Interviewer: The target is the bacterial ribonuclease VapC.

Target sequence: MTSPRICVDASLTLKLVLAEPDSPVARCLWSEWEEQDIDVVSPSLWAYEVTSVIRNKVHRGKITSDEGEKAFAIIHKLGVRLIAPPDLHERAWEMAKKLNRPAAYDAHYLALAQTLDCEFWTADERLYNAIRDQLSWVRWLGFCDASVGSTPC

Starting minibinder: SEEEEERRKERELRERLRRIAAERRAEHGELSLEQEAQLLFSPAEVADESGLSDRKAVGAAIRVLAQ

Modelled complex:
Amino acid sequence: MTSPRICVDASLTLKLVLAEPDSPVARCLWSEWEEQDIDVVSPSLWAYEVTSVIRNKVHRGKITSDEGEKAFAIIHKLGVRLIAPPDLHERAWEMAKKLNRPAAYDAHYLALAQTLDCEFWTADERLYNAIRDQLSWVRWLGFCDASVGSTPC
Amino acid sequence: SEEEEERRKERELRERLRRIAAERRAEHGELSLEQEAQLLFSPAEVADESGLSDRKAVGAAIRVLAQ
Repeated sequence: MTSPRICVDASLTLKLVLAEPDSPVARCLWSEWEEQDIDVVSPSLWAYEVTSVIRNKVHRGKITSDEGEKAFAIIHKLGVRLIAPPDLHERAWEMAKKLNRPAAYDAHYLALAQTLDCEFWTADERLYNAIRDQLSWVRWLGFCDASVGSTPC
Repeated sequence: SEEEEERRKERELRERLRRIAAERRAEHGELSLEQEAQLLFSPAEVADESGLSDRKAVGAAIRVLAQ
């Protein structure tokens, strides 16, 4: 019996290592996944994206240098497992074409989740809204915030 | 057993991290986003002196912050 699996993007994992309005919800969700022994995966692109985003936030003064150092060190210790199927780039190209996307970065995450037959979780509302009608297995962190009168965790 | 030892290490780490978080909360009172950034743990605070893997140690820290 294999562990259940989900695919996550940089936007969601960054909430775990920064102090943003939806960070508490992200931490609760992550804790539930850990309790369920969920295999959390991403394409290799994830490492490049989280590195670049954290660096950019420090450079633009959105977070302090100290906050950036902490975030960078911790995010690489989350245990996100990086998976590189041999045809991922081709699948991402076809996915971006099918979804009429101007760029294929997000399509690598979507292609991986489709290849592995698992859910894809994002904190990026624009991405979610752009693809939700075509891909039923995409989940958005913001729905956890929509639970009125109950704890998201 | 090895599983029992891991659970003990995780409990000890969580207890330590809870004390650190409680001290920081006592210093600040009500929390803004800026003050929530002060609650985030450094790599040194989750360091492997616990004997846990990085994934387990960071997971414990996230669980403490979620509570």

Designer: Every structure and every change in binding described here is predicted, not measured.

Interviewer: How would R55->M change the binder's engagement with the target?

Designer: It is predicted to weaken engagement. R55, on binder helix 3, rests against target G79, and with methionine the binder has no reliable placement. A positive charge may matter here, though R55 shows no salt bridge. The starting design remains the template, the best design so far, on which the next variant is built.

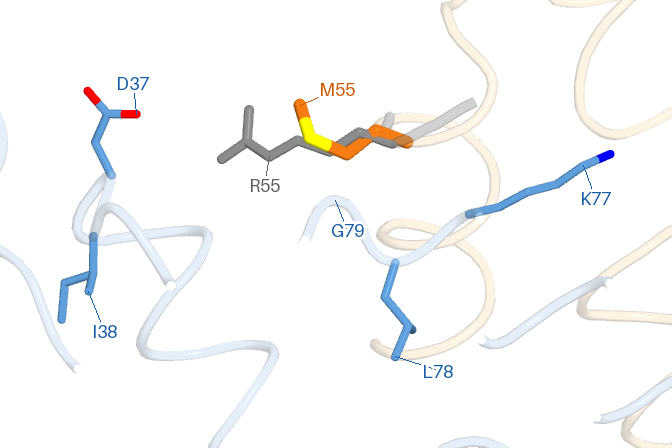
R55->M near target K77, L78 and G79, with the old side chain gray, the new one orange and target residues blue. These views use one predicted model apiece and draw its polar contacts as dashes; a bond that most other predictions lack is treated as absent in the text.

Interviewer: After A37->V, does the binder attach better than before?

Designer: No, it is expected to attach about as before. On binder helix 2, alanine only grazes target A19 and E67, while valine sits against target L18 and A19. The closer fit brings no clear benefit, so the template stays.

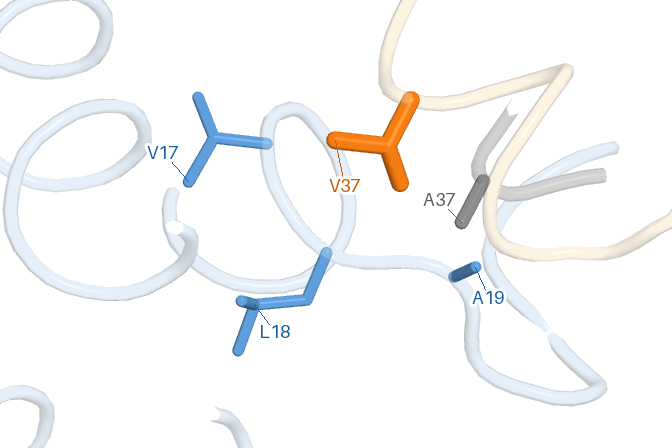
A37->V beside target V17, L18 and A19, with the old binder overlaid on the new pose.

Interviewer: What would you anticipate from E10->A/E36->Q/R55->K/L65->V?

Designer: An improvement in predicted binding, making this the template. Binder position 10 has no lasting contact either way, and position 36 shifts its light touch from target A19 to P24 and R27. K55 still meets target G79, V65 still meets target R27, and binder L33 gains target P24. Removing negative charge may help, but no single substitution can take the credit.

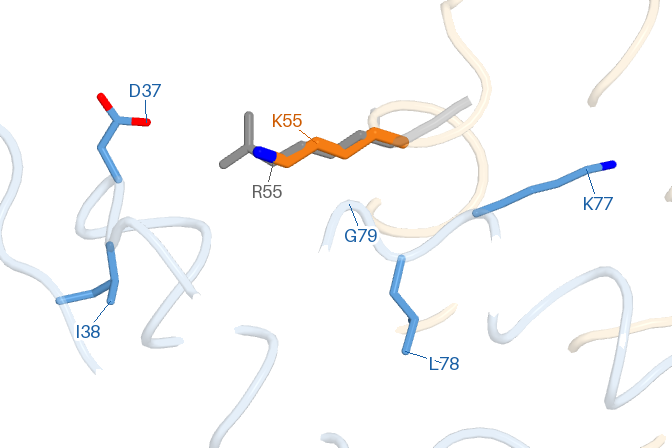
R55->K near target K77, L78 and G79.

Interviewer: Does F41->M/D54->Y outperform the template at binding?

Designer: No, it is predicted to underperform by a wide margin. In the template, binder F41 lies against target K70, A71 and I74, and binder D54 against target K77. The variant has no dependable pose and is dropped. Losing the flat aromatic ring could be responsible, as could replacing a small acid with a bulky group beside a lysine.

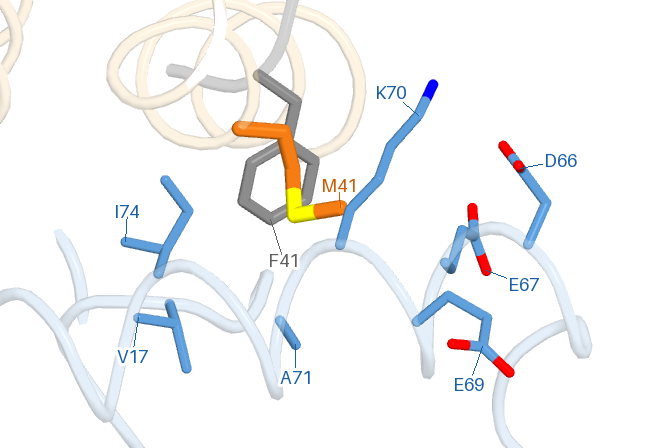
F41->M overlaid on the earlier design's pose, near target K70, A71 and I74.

Interviewer: What happens to binding with A37->V on the current template?

Designer: It likely goes up, according to the prediction, and valine is carried forward. Alanine here contacts target A19, while valine also reaches target L18, plausibly burying more nonpolar surface. Those same valine contacts bring no clear gain in the starting design, so the benefit seems to depend on the surrounding sequence.

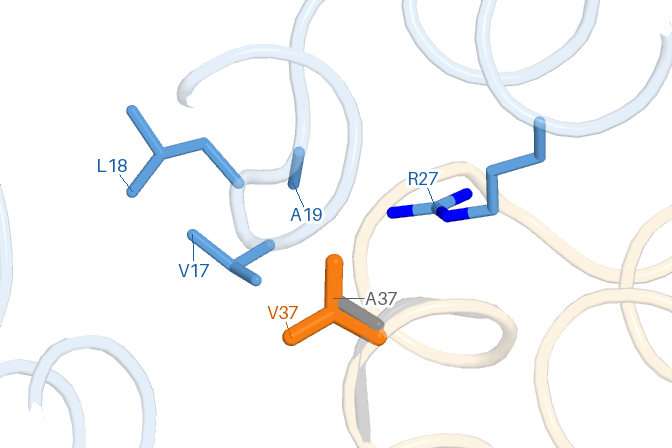
A37->V with target V17, L18, A19 and R27.

Interviewer: Is K55->M a gain-of-affinity substitution?

Designer: No, it sharply reduces predicted affinity. Lysine lies against target G79, whereas methionine again leaves the binder's placement uncertain. Methionine is similarly long but uncharged, so its poor showing against both arginine and lysine suggests that a charged or polar tip matters. The template keeps K55.

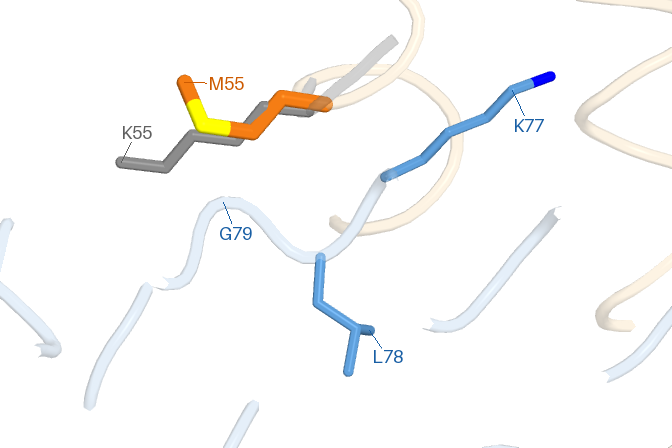
K55->M beside target K77, L78 and G79.

Interviewer: How would F41->K/K55->Y change engagement?

Designer: It greatly weakens modelled engagement, and the template stands. Binder F41 nestles among target E67, K70, A71 and I74, and binder K55 meets target G79, but no convincing arrangement emerges once both are replaced. A charge probably suits the ring's site poorly, though position 55 loses its own charge at the same time.

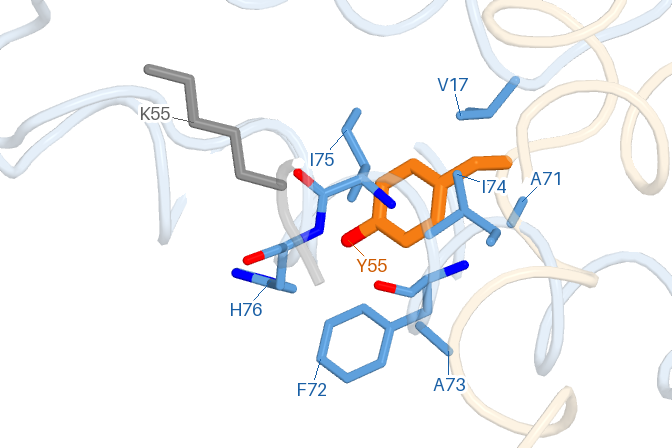
K55->Y overlaid on the earlier design's pose, with target residues including V17, A71 and I74.

Interviewer: Does the binder attach better after Q36->I/L40->R/R63->E/V65->A?

Designer: No, it is predicted to attach far less well, so none of these is kept. In the template, binder Q36 brushes target P24 and R27, L40 contacts target V17, R63 forms a salt bridge with target E35, and V65 leans on target R27. The variant's pose is too uncertain to read. Reversing the charge opposite target E35 and putting a charge against nonpolar target V17 are both plausible causes.

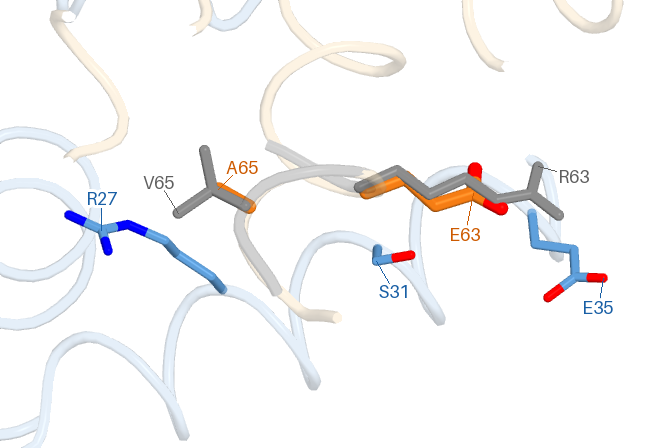
R63->E/V65->A with target R27, S31 and E35.

Interviewer: What would you anticipate from L40->Q alone?

Designer: A large decline in computed binding. Leucine makes a hydrophobic contact with target V17, while glutamine instead hydrogen-bonds to target R27 and the backbone of target L16. A polar group must give up bonds to water to make such contacts, so they probably fail to repay the lost packing. L40 stays.

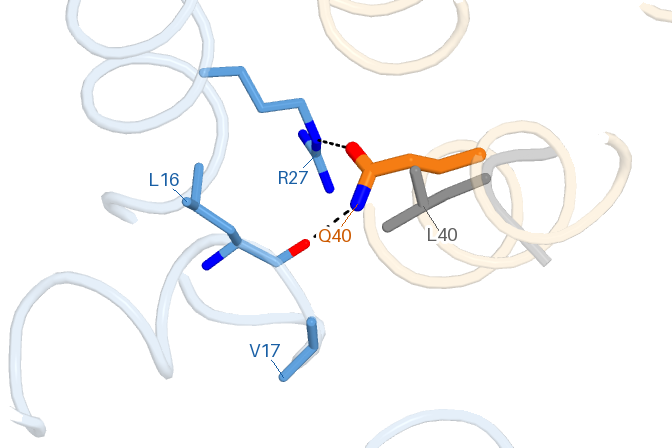
L40->Q among target L16, V17 and R27.

Interviewer: Does the A21->K variant outperform the template?

Designer: Yes, it does in the prediction, and it becomes the template. Position 21, on binder helix 1, makes no consistent target contact with either side chain. Elsewhere, binder R63 leaves target E35 for a salt bridge with target E34. The effect may be indirect, since the contacts don't explain the gain.

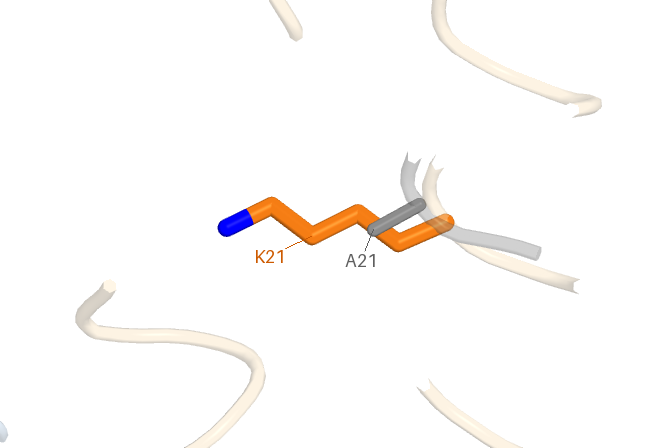
A21->K, with no target residue close enough to be drawn.

Interviewer: What happens to binding in F41->L/G59->R?

Designer: It is expected to fall steeply, so the template is unchanged. Leucine retains target K70 but loses the ring's contacts with target E67, A71 and I74. Binder G59 hardly reaches target E34, whereas R59 lies against it and forms a salt bridge, as binder R63 loses its own. Binder D54 also gains a salt bridge with target K77. The new charge pairs apparently cannot replace the ring, although neither substitution is isolated.

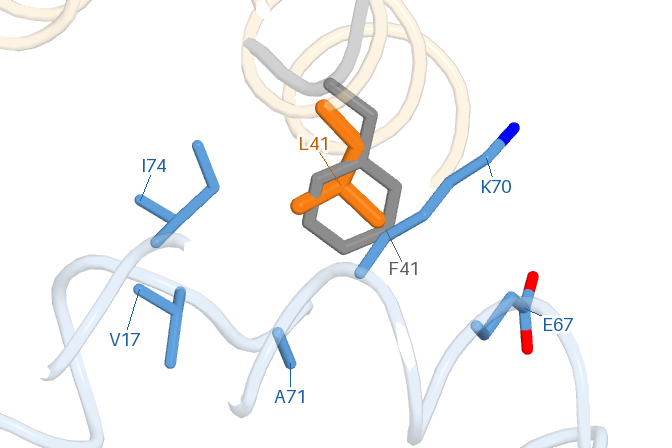
F41->L with target V17, E67, K70, A71 and I74.

Interviewer: Is E45->D a gain-of-affinity substitution?

Designer: No, predicted affinity is essentially unchanged. Neither acid holds a steady target contact, which may be why shortening the side chain matters little. Binder R63 switches its salt bridge from target E34 to E35. The template keeps E45.

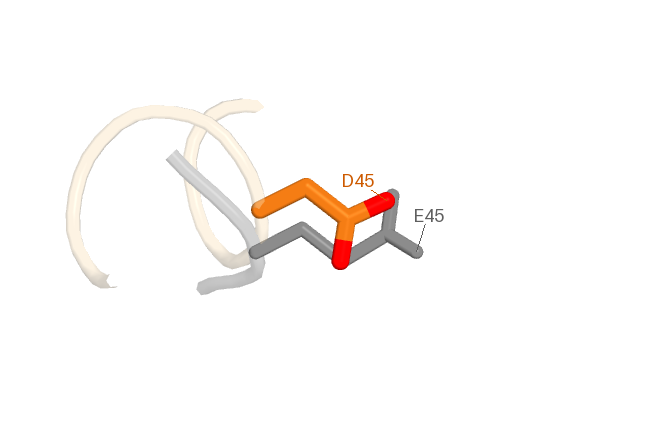
E45->D, with no target residue near enough to show.

Interviewer: How would P43->L/Q67->E change engagement?

Designer: It strengthens predicted engagement, and both substitutions enter the template. Binder position 43 has no persistent contact before or after, and position 67 loses a faint touch with target C153. Elsewhere, binder L40 and A44 gain target I74, and binder E45 forms a salt bridge with target K70. Binder V58 lets go of target I74, and R63 of target E34. Proline constrains the backbone, so replacing it may let helix 2 settle differently, but the terminal glutamate could contribute too.

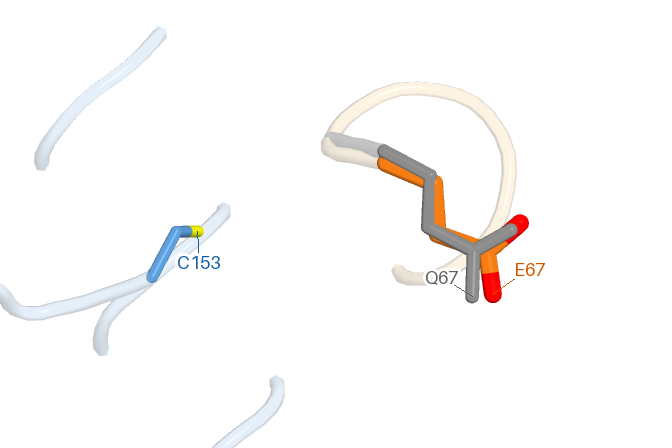
Q67->E near target C153.

Interviewer: After L33->M/E34->D, does the binder attach better?

Designer: No, modelled attachment is about as before, and the template stays. Methionine keeps target A19 but trades target E20 and P24 for P21. Binder E34 rests on target A19 near the like charge of target E67, while aspartate only skims A19. Reduced repulsion may offset reduced packing.

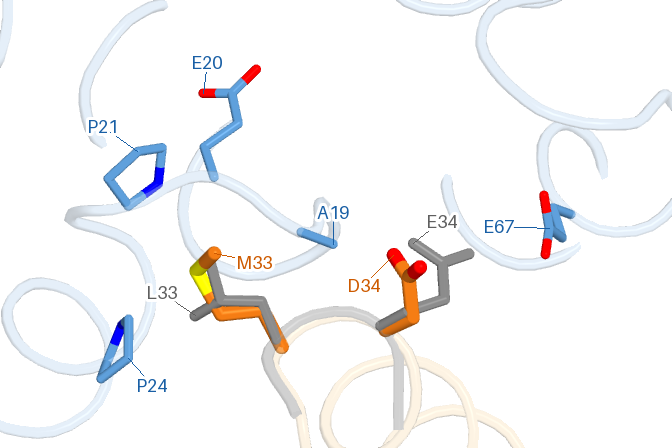
L33->M/E34->D with target A19, E20, P21, P24 and E67.

Interviewer: What would you anticipate from V58->E?

Designer: Essentially no change in predicted binding. Both side chains lie against target K77, and glutamate forms no salt bridge despite its opposite charge. The position seems to tolerate either, and the template retains valine.

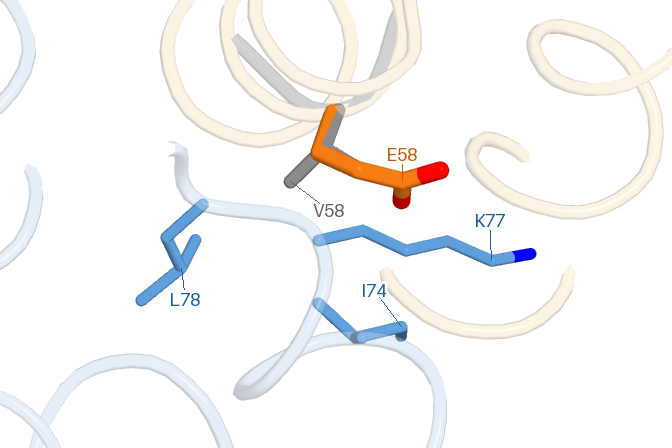
V58->E beside target I74, K77 and L78.

Interviewer: Does V37->Y/Q38->K/L40->I/F41->H outperform the template?

Designer: No, it is predicted to underperform and is set aside. Y37 keeps target L18 and A19 and adds target V17 and E67, with a hydrogen bond to the latter. However, K38 loses glutamine's hydrogen bond to target E67, I40 exchanges target V17 and I74 for R27, and H41 loses target A71. Binder L33 also parts from target A19, V65 from target R27, and R63 loses its salt bridge with target E35. These scattered losses may outweigh what tyrosine adds.

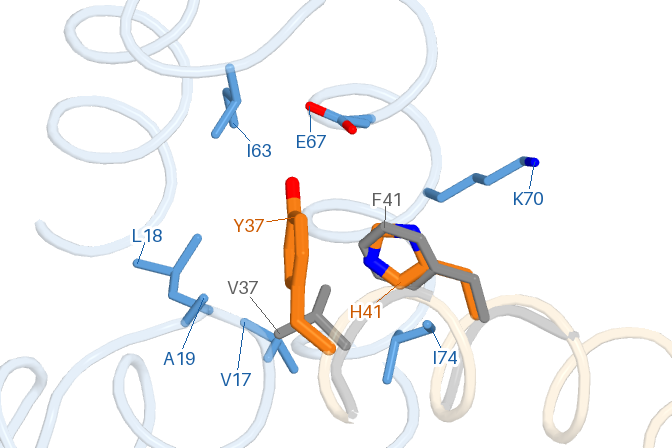
V37->Y/F41->H with target V17, L18, A19, E67, K70 and I74.

Interviewer: Which design is best overall?

Designer: The template carrying E10->A/A21->K/E36->Q/A37->V/P43->L/R55->K/L65->V/Q67->E. It is predicted to bind far better than the starting design, with a confidently modelled interface.

Final sequence: SEEEEERRKARELRERLRRIKAERRAEHGELSLEQQVQLLFSLAEVADESGLSDKKAVGAAIRVVAE

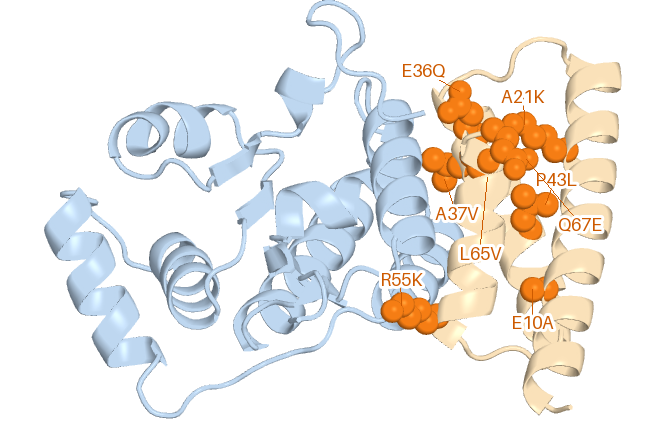
The final complex, with the target pale blue, the binder pale orange and side chains that differ from the start as orange spheres.

Interviewer: What does this target want from a binder?

Designer: The predictions favor a nonpolar face on binder helix 2: valine at 37 against target L18 and A19, leucine at 40 against target V17 and I74, and phenylalanine at 41 among target E67, K70, A71 and I74. Polar residues border it. Binder Q36 and Q38 hydrogen-bond to target R27 and E67 respectively, while binder E45 and D48 pair with target K70 and K77.

On helix 3, they favor lysine or arginine at 55, beside target G79. The best design also keeps binder R63 opposite target E35, with I62, V65 and A66 gathered around target R27. Binder positions 33, 34 and 58 appear more forgiving.

The predictions argue against methionine at 55 and a polar residue at 40. Replacing F41 also looks costly, though that evidence comes only from combined substitutions. Extra hydrogen bonds or salt bridges appear to be a poor trade when they come at the expense of the central nonpolar contacts.